Q: The target is imidazole glycerol phosphate synthase subunit HisH from Chlorobiaceae: MVFIADYGAGNLHSVQKAFEYLGVKTVVSADASRLSEYSKVLVPGVGAFGHAIGSFNRSGFSDAIREHIDKGRHVLGICLGMQLFLTESEEMGAHRGLDVVAGKVRLFRDTDEKVPQIGWNSVDYCRDSELFRGIPDKSFFYFVHSYYCDPVHSADVVATTFFGGKNFCSAIEKNGIFAVQFHPEKSSEAGLQVLKNFAKC

The starting antibody Fv, numbered sequentially along each chain, is: VH: EVQLQESGPGLVKPSQSLSLTCTVTGYSLTSPYASNWLRQLPGNKLEWMGYIFFNGITVYNPSLKRRISITRDTSKNQFFLQLNSVTTEDTATYYCARDPNGGGAIIDYWGQGTSVTVSS VL: DIQMTQTTSSLSASLGDRVTISCRASQDISGFLNWYQQKPDGTVKLLIYYAAYLESGVPSRFSGSGSGTDYSLTISNLDQDDIATYFCQQWDDFPWTFGGGTKLEIK

Modelled complex:
């Protein structure tokens, strides 16, 4: 069973539908106190980092997620949820994140490519990963974002994607902390397999 | 200049297959784009039919119940629609179109459209 | 399938006017919405993508807004070239679906 954090940032329906299709039970709740009842937590979201982190903090999810991780339990951040795990973001000014993954969220700059990145792009695996088990290297996933994660520690990065003249971190895996910049719920069979792998780890 | 142009027969009999060609100029089908087919049914009803991605992956609208096939010939810079077992409900204007983001979701260039009537 | 509703099928306005075209989704689509213009000759052009981003080459008098289930296209300083039918399209959940269109006429 997967707890889906409802902190007001949206994108809950598609994620619920994806797990329902997989036969995985979910609970969507804004009550951070219930998080201690679950071993698997998902942080979804779309929109602006500054607004989301404020809502996340006020809901009590920031502290609840840190405690969840400290107990060796699993968390998956999707898109905006991935970005919230980092130390800070430059979106809408400098905003502190959860700092469960050291690094910074940055805007794609100095590129001829249209920003935000919208559409299918390949994901290159840097090392063995629980999330990508059974999914061929260089598989395509669906991206929608203007900002990307820049972790300090290369050991935290499990996958990269090329866009805007750089290989940016598209997936993180660190001691039960999982995060992906793409939308697995929109990424067809490969995306569903990522969600399934998370639910089973 | 990016241009997509539909071609094919304007009249198809019920139960036959509809086959259309899209000829692309101004970019290569080997580029990481999605090549889409759409149609406009009577009453301004736009329907996304499906796409083929540059690597050959196809995605189809479930409403077409596997009657649809989208293929391409990158050497001719063309992609194709085949719609099997057509009925009069398949009478529409058909468009080929490009999504440079590769998801088929955001379509920046459309062909001029070609009218197809399904009638006995 | 996500149903997209444009309740206004036809709209009449004067040159120089400001008009707003509405689109409602049957569920929260998180801004995954585009606006297209179809001219009377049948040619189609992307205007706005991802709810509010202006496509390259589109005049700045076009703008998009909205969130959740409710979205709008605003056209300022109406021009003769704006005679067209306007469609919203969602790309939140498969299959991609379109609204029924809003026909804009200049009186």
């Amino acid at each position: 069973m997967v707890f889906i954090a409802d902190y007001g940032a949206g994108n809950l329906h598609s994620v619920q539908k994806a797990f329902e299709y997989l036969g995985v039970k979910t609970v969507v709740s804004a009550d951070a106190s219930r998080l201690s009842e679950y071993s698997k937590v998902l942080v979804p979201g779309v929109g602006a980092f500054g607004h989301a982190i404020g809502s996340f903090n006020r809901s009590g999810f920031s502290d609840a997620i840190r405690e969840h991780i400290d107990k060796g339990r699993h968390v998956l951040g999707i898109c905006l949820g991935m970005q919230l795990f980092l130390t800070e973001s430059e979106e809408m000014g400098a905003h502190r994140g959860l700092d469960v993954v050291a690094g910074k969220v940055r805007l794609f700059r100095d590129t001829d490519e249209k920003v935000p990145q919208i559409g299918w792009n390949s994901v290159d695996y840097c090392r063995d990963s629980e999330l990508f088990r059974g999914i061929p290297d260089k598989s395509f996933f669906y991206f929608v974002h203007s900002y990307y994660c820049d972790p300090v520690h290369s050991a935290d990065v499990v996958a990269t994607t090329f866009f805007g003249g750089k290989n940016f971190c598209s997936a993180i895996e660190k001691n039960g902390i999982f995060a992906v910049q793409f939308h697995p719920e929109k990424s067809s069979e490969a995306g569903l397999q990522v969600l399934k792998n998370f639910a089973k780890c | 200049e990016v241009q997509l142009q539909e071609s094919g027969p304007g009249l198809v009999k019920p139960s036959q297959s509809l086959s259309l060609t899209c000829t692309v100029t101004g970019y290569s089908l080997t580029s990481p784009y999605a090549s889409n087919w759409l149609r406009q049914l009577p009453g301004n009803k736009l329907e996304w039919m499906g796409y083929i991605f540059f690597n050959g992956i196809t995605v189809y609208n479930p409403s077409l119940k596997r009657r649809i096939s989208i293929t391409r010939d990158t050497s001719k810079n063309q992609f194709f629609l085949q719609l099997n077992s057509v009925t009069t409900e398949d009478t529409a204007t058909y468009y080929c179109a490009r999504d440079p983001n590769g998801g088929g979701a955001i379509i920046d260039y459309w062909g001029q459209g070609t009218s197809v009537t399904v009638s006995s | 399938d996500i149903q997209m509703t444009q309740t206004t099928s036809s709209l009449s306005a004067s040159l120089g006017d400001r008009v707003t075209i509405s689109c409602r989704a049957s569920q929260d689509i998180s801004g995954f919405l585009n606006w297209y213009q179809q001219k009377p000759d049948g040619t189609v052009k992307l205007l706005i993508y991802y709810a509010a981003y202006l496509e390259s080459g589109v005049p700045s008098r076009f703008s998009g807004s909205g969130s959740g289930t409710d979205y709008s296209l605003t056209i300022s300083n109406l021009d003769q070239d704006d005679i067209a039918t306007y469609f919203c399209q969602q790309w939140d959940d498969f299959p991609w679906t379109f609204g029924g269109g809003t026909k804009l006429e200049i009186k």

All structures and changes in binding here are predictions, not measurements.

What happens with aspartate in place of heavy Asn101 and asparagine in place of heavy Gly102?

A: In CDR-H3, Asn101 rests on target Ile118 and hydrogen-bonds to the backbones of Ile118 and Trp120, while Gly102 grazes Trp120. The mutant is predicted to bind worse. It has no reliable pose, but aspartate may suffer from lacking asparagine's side-chain hydrogen-bond donor.

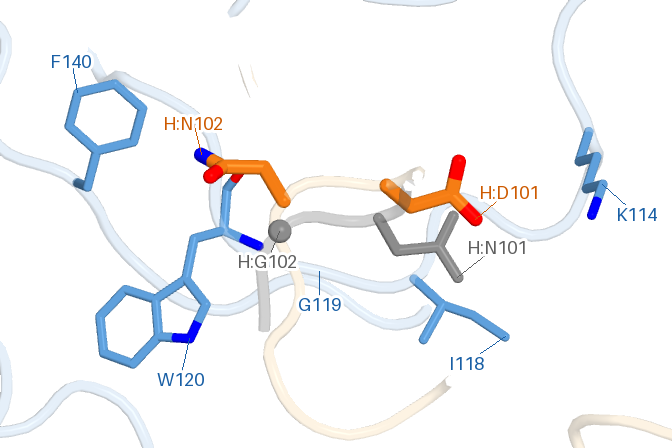
Heavy Asp101 and Asn102 near target Ile118 and Trp120, with old side chains gray, new ones orange and target residues blue. Here and below, any dashes link polar atoms that lie close in one sampled model; only those that persist from model to model count as bonds in the text.

Q: What about leucine in place of both light Gly31 and light Phe94?

A: Neither original residue keeps contact with the target. The predicted effect is strongly positive, and this mutant becomes the parent. Leu31 only brushes target Val46, Leu94 makes no steady contact, and light Ser30 now lies against target Asn11. These modest changes hardly explain so large a gain.

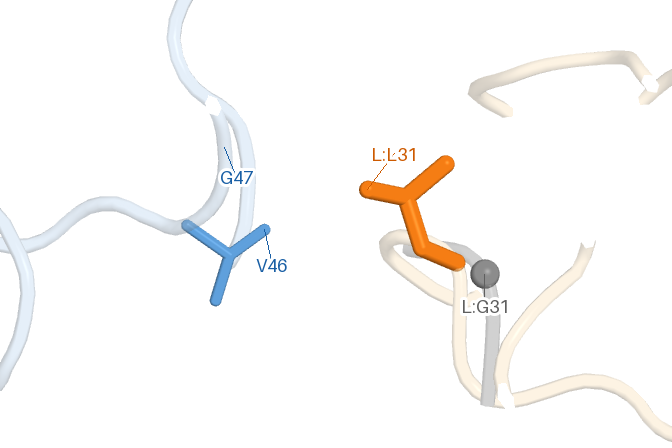
Light Leu31 with target Val46 and Gly47.

Q: And serine in place of light Gln27, with proline in place of light Asp92?

A: Gln27 hydrogen-bonds to target His13. Asp92, in CDR-L3, hydrogen-bonds to target Ser14 and holds target Lys186 through a backbone hydrogen bond and a salt bridge. The pair is expected to hurt badly, leaving no trustworthy pose. Proline removes the charge and constrains the loop, while serine may be too short to reach His13.

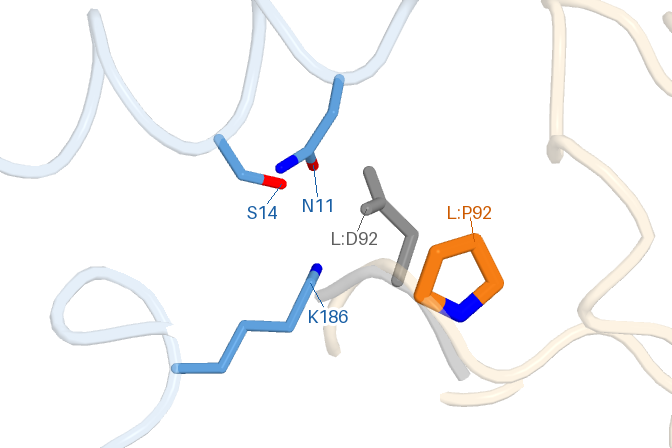
Light Pro92 with target Asn11, Ser14 and Lys186.

Q: How does glutamate in place of light Ser30 fare, with phenylalanine in place of light Leu31?

A: Ser30 touches target Asn11 and hydrogen-bonds to its backbone; Leu31 skims target Val46. This mutant is inferior by the score. Both new residues lean on Val46, which perhaps cannot repay the lost bond to Asn11.

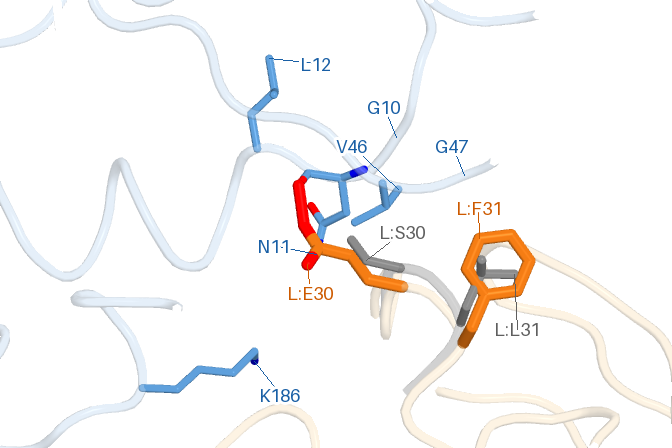
Light Glu30 and Phe31 with target Asn11 and Val46.

Q: What of glycine in place of heavy Asn101 and leucine in place of light Trp91?

A: Asn101 meets target Ile118 and pairs backbone to backbone with target Trp120. Trp91 lies across target Ile118, Tyr142 and Val144. The combination is predicted to be highly deleterious, and its pose is uncertain. Both substitutions probably strip packing from the same hydrophobic strand surface.

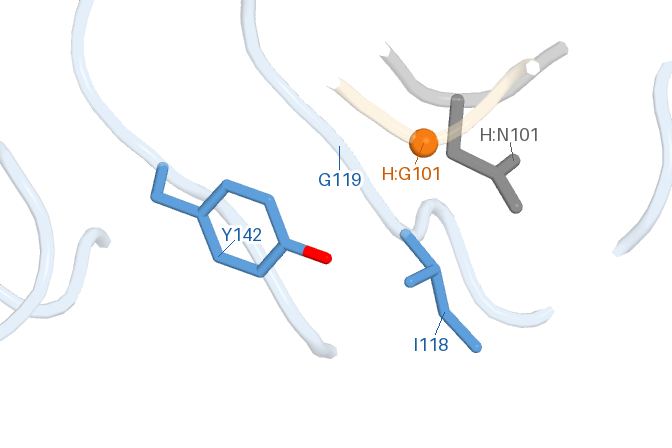
Heavy Gly101 overlaid on the parent's pose, with target Ile118, Gly119 and Tyr142.

Q: Take aspartate in place of heavy Asn101, leucine in place of heavy Gly102 and glutamine in place of light Asp93.

A: Asn101 touches target Ile118, both heavy residues hydrogen-bond through their backbones to target Trp120, and Asp93 forms a salt bridge with target Lys17. Predicted binding is far worse, with no dependable pose. Disturbing CDR-H3 while removing a charge pair could weaken separate parts of the interface.

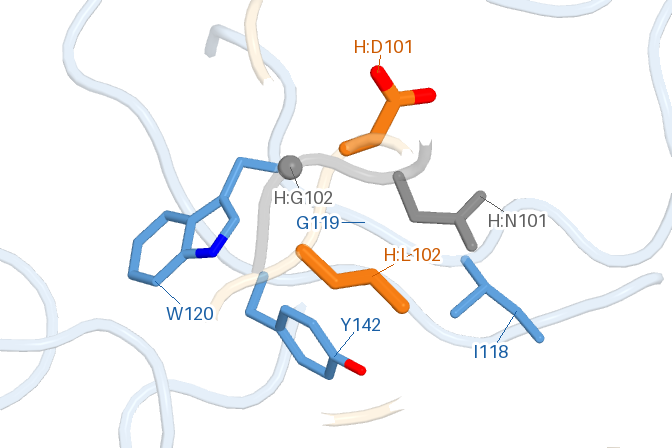
Heavy Asp101 and Leu102 with target Ile118, Trp120 and Tyr142.

Q: What about threonine in place of heavy Phe54, asparagine in place of heavy Gly102 and serine in place of light Leu31?

A: Phe54 sits against target Phe140, Gly102 has its backbone bond to target Trp120, and Leu31 grazes target Val46. The predicted effect is negative. Asn102 packs against Trp120 and hydrogen-bonds to its backbone, but heavy Asn101 loses its own bond there. Thr54 and Ser31 lose contact, so reduced hydrophobic packing is a plausible cause.

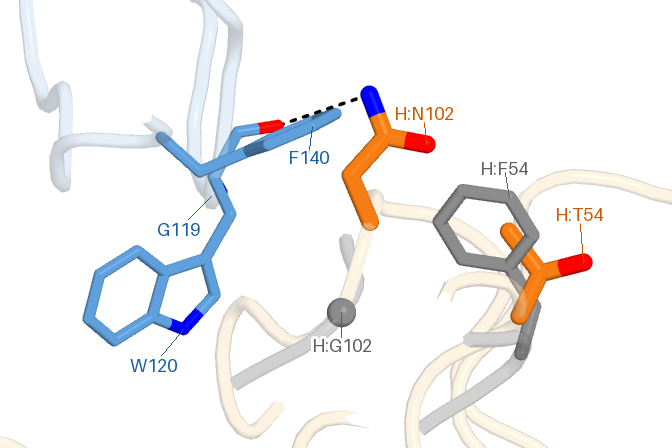
Heavy Asn102 and Thr54 with target Trp120 and Phe140.

Q: And in the heavy chain, isoleucine in place of Pro32, methionine in place of Phe53 and leucine in place of Ile57?

A: Only Phe53 has a steady contact, with target Trp120. The set is predicted to be beneficial and becomes the parent. Ile32 reaches target Phe140 from CDR-H1, Met53 stays on Trp120, and Leu57 remains uninvolved. Fuller cover of this aromatic patch may be the reason, though no substitution is tested alone.

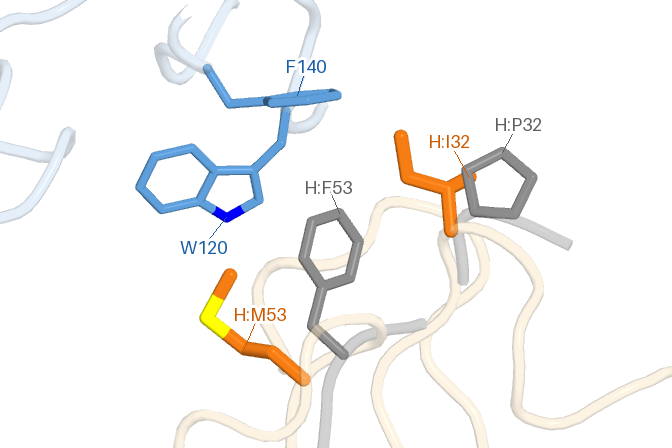
Heavy Met53 and Ile32 with target Trp120 and Phe140.

Q: What comes of phenylalanine in place of light Tyr49 and valine in place of light Tyr50?

A: Both tyrosines touch target Ile118, and Tyr50 also meets target Val144. The change is predicted to be neutral, so the parent stays. Phe49 keeps Ile118 and Val50 keeps only Val144. Light Leu31 settles on target Val46, while light Asp92 loses a backbone bond to target Ser14. Gains and losses may cancel, and neither hydroxyl seems essential.

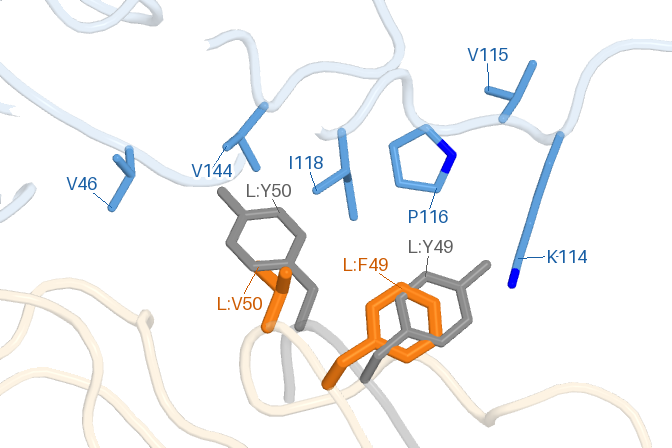
Light Phe49 and Val50 with target Val46, Ile118 and Val144.

Q: How about lysine in place of light Gln27 and leucine in place of light Trp91?

A: Gln27 touches and hydrogen-bonds to target His13, and Trp91 covers target Tyr142 and Val144. By the score this mutant is far inferior, and it cannot be placed reliably. Both Leu91 mutants fare this way, suggesting that leucine cannot replace the broad indole ring, although each carries another substitution.

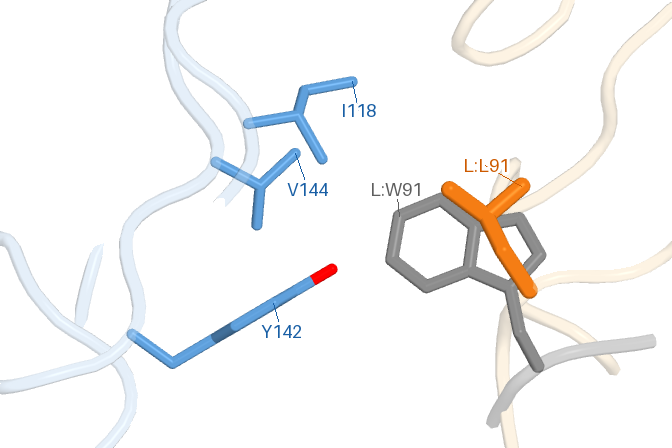
Light Leu91 with target Ile118, Tyr142 and Val144.

Q: Consider aspartate in place of heavy Asn101, glutamate in place of light Ser30 and serine in place of light Trp96.

A: Asn101 engages target Ile118 and Trp120, Ser30 bonds to the backbone of target Asn11, and Trp96 has no lasting target contact. A large negative effect is predicted, without a credible pose. Asp101 and Glu30 both recur from inferior mutants, and removing Trp96 might also loosen the junction between heavy and light chains.

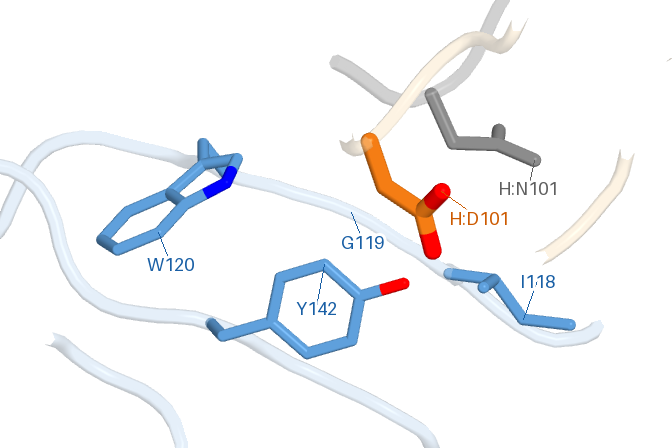
Heavy Asp101 overlaid on the parent's pose, with target Ile118, Trp120 and Tyr142.

Q: In the light chain, what about isoleucine in place of Leu31, leucine in place of Asp93 and alanine in place of Leu94?

A: Leu31 brushes target Gly47, Asp93 lies against target Lys17 in a salt bridge, and Leu94 makes no steady contact. These substitutions are expected to hurt. Ile31 and Ala94 stay clear of the target, and heavy Asn101 gains a bond to the backbone of target Ile118. Leu93 still touches Lys17 but cannot pair with its charge, the likeliest cost.

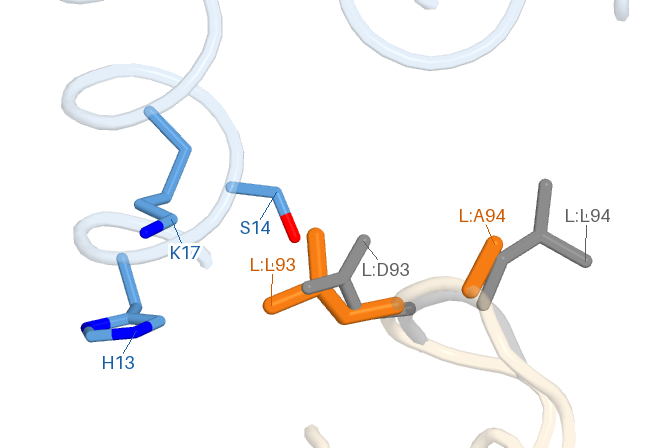
Light Leu93 and Ala94 with target His13, Ser14 and Lys17.

Q: And tyrosine in place of heavy Phe54, with arginine in place of light Ser30?

A: Phe54 contacts target Phe140, and Ser30 bonds to the backbone of target Asn11. The mutant is predicted to bind worse. Tyr54 keeps Phe140, and heavy Asn101 gains a bond to target Ile118's backbone. Arg30 reaches target Val46 and forms a salt bridge with target Glu185, but sits near the positive target Lys186. Light Asp92 loses its Lys186 salt bridge and its backbone bond to target Ser14, and light Phe32 leaves Val46. Arginine probably disrupts more than it adds.

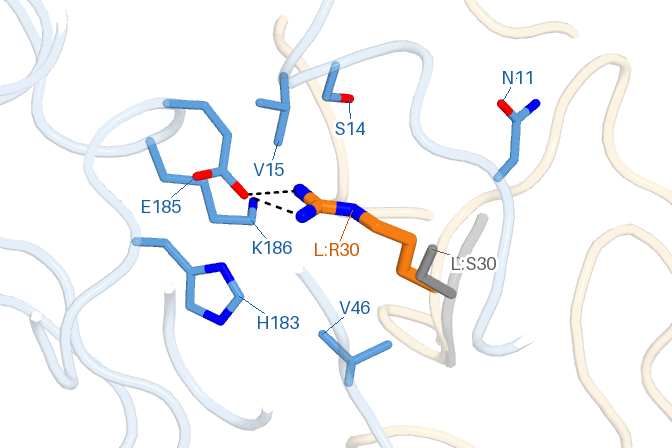
Light Arg30 with target Asn11, Val46, Glu185 and Lys186.

Q: What of tryptophan in place of heavy Phe54, glycine in place of heavy Ile106 and methionine in place of heavy Ile107?

A: Phe54 rests on target Phe140 and Ile106 on target Ile118, while Ile107 has no steady contact. The trio is expected to help and becomes the parent. Trp54 spans target Trp120 and Phe140; Gly106 and Met107 make no stable contact. Heavy Asn101 and Gly102 lose their backbone bonds to Trp120, Gly102 bonds to target Tyr142 instead, and light Asp92 loses its salt bridge with target Lys186. The larger ring may outweigh these losses, though the CDR-H3 changes could also contribute.

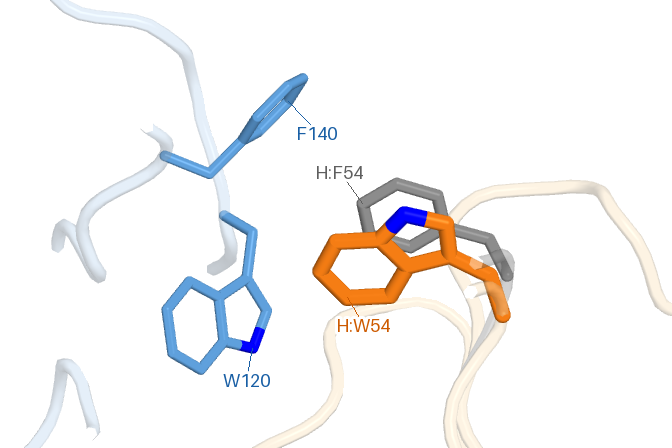
Heavy Trp54 with target Trp120 and Phe140.

Q: Which design is best overall?

A: That mutant, which is far superior to the start by the score and has a confidently modelled interface. It carries heavy Ile32, Met53, Trp54, Leu57, Gly106 and Met107, with light Leu31 and Leu94: VH: EVQLQESGPGLVKPSQSLSLTCTVTGYSLTSIYASNWLRQLPGNKLEWMGYIMWNGLTVYNPSLKRRISITRDTSKNQFFLQLNSVTTEDTATYYCARDPNGGGAGMDYWGQGTSVTVSS VL: DIQMTQTTSSLSASLGDRVTISCRASQDISLFLNWYQQKPDGTVKLLIYYAAYLESGVPSRFSGSGSGTDYSLTISNLDQDDIATYFCQQWDDLPWTFGGGTKLEIK

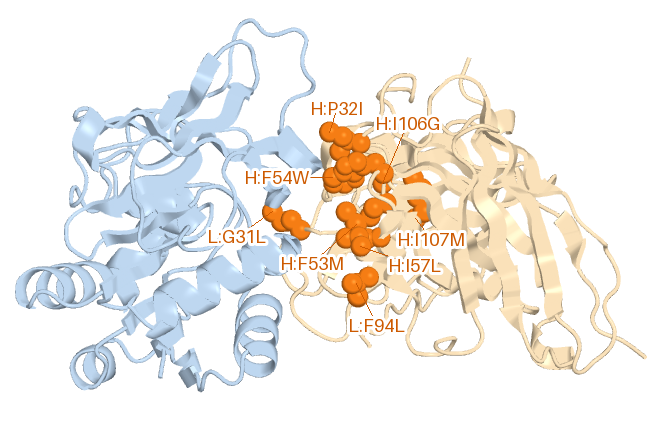
The final complex, with the target pale blue, the binder pale orange and side chains that differ from the start as orange spheres.

Q: What does this target want from a binder?

A: The predictions favor hydrophobic cover of its strands: heavy Ile32, Met53 and Trp54 over target Trp120 and Phe140, and light Trp91 over target Tyr142 and Val144. Light Phe32 adds aromatic packing, while light positions 49 and 50 tolerate smaller nonpolar residues. Heavy Asn101 is preferred beside target Ile118, and leucine at light 31 and 94, for unclear reasons.

Around that core, they favor polar light-chain partners: Gln27 for target His13, a small Ser30 for target Asn11, Asp92 for target Ser14 and Lys186, and an acidic Asp93 for target Lys17.

They disfavor replacing heavy Asn101 or Gly102, a small residue at heavy 54, leucine at light 91, proline at light 92, long charged residues at light 30 and losing the charge at light 93. Since substitutions always come in groups, each preference remains an inference.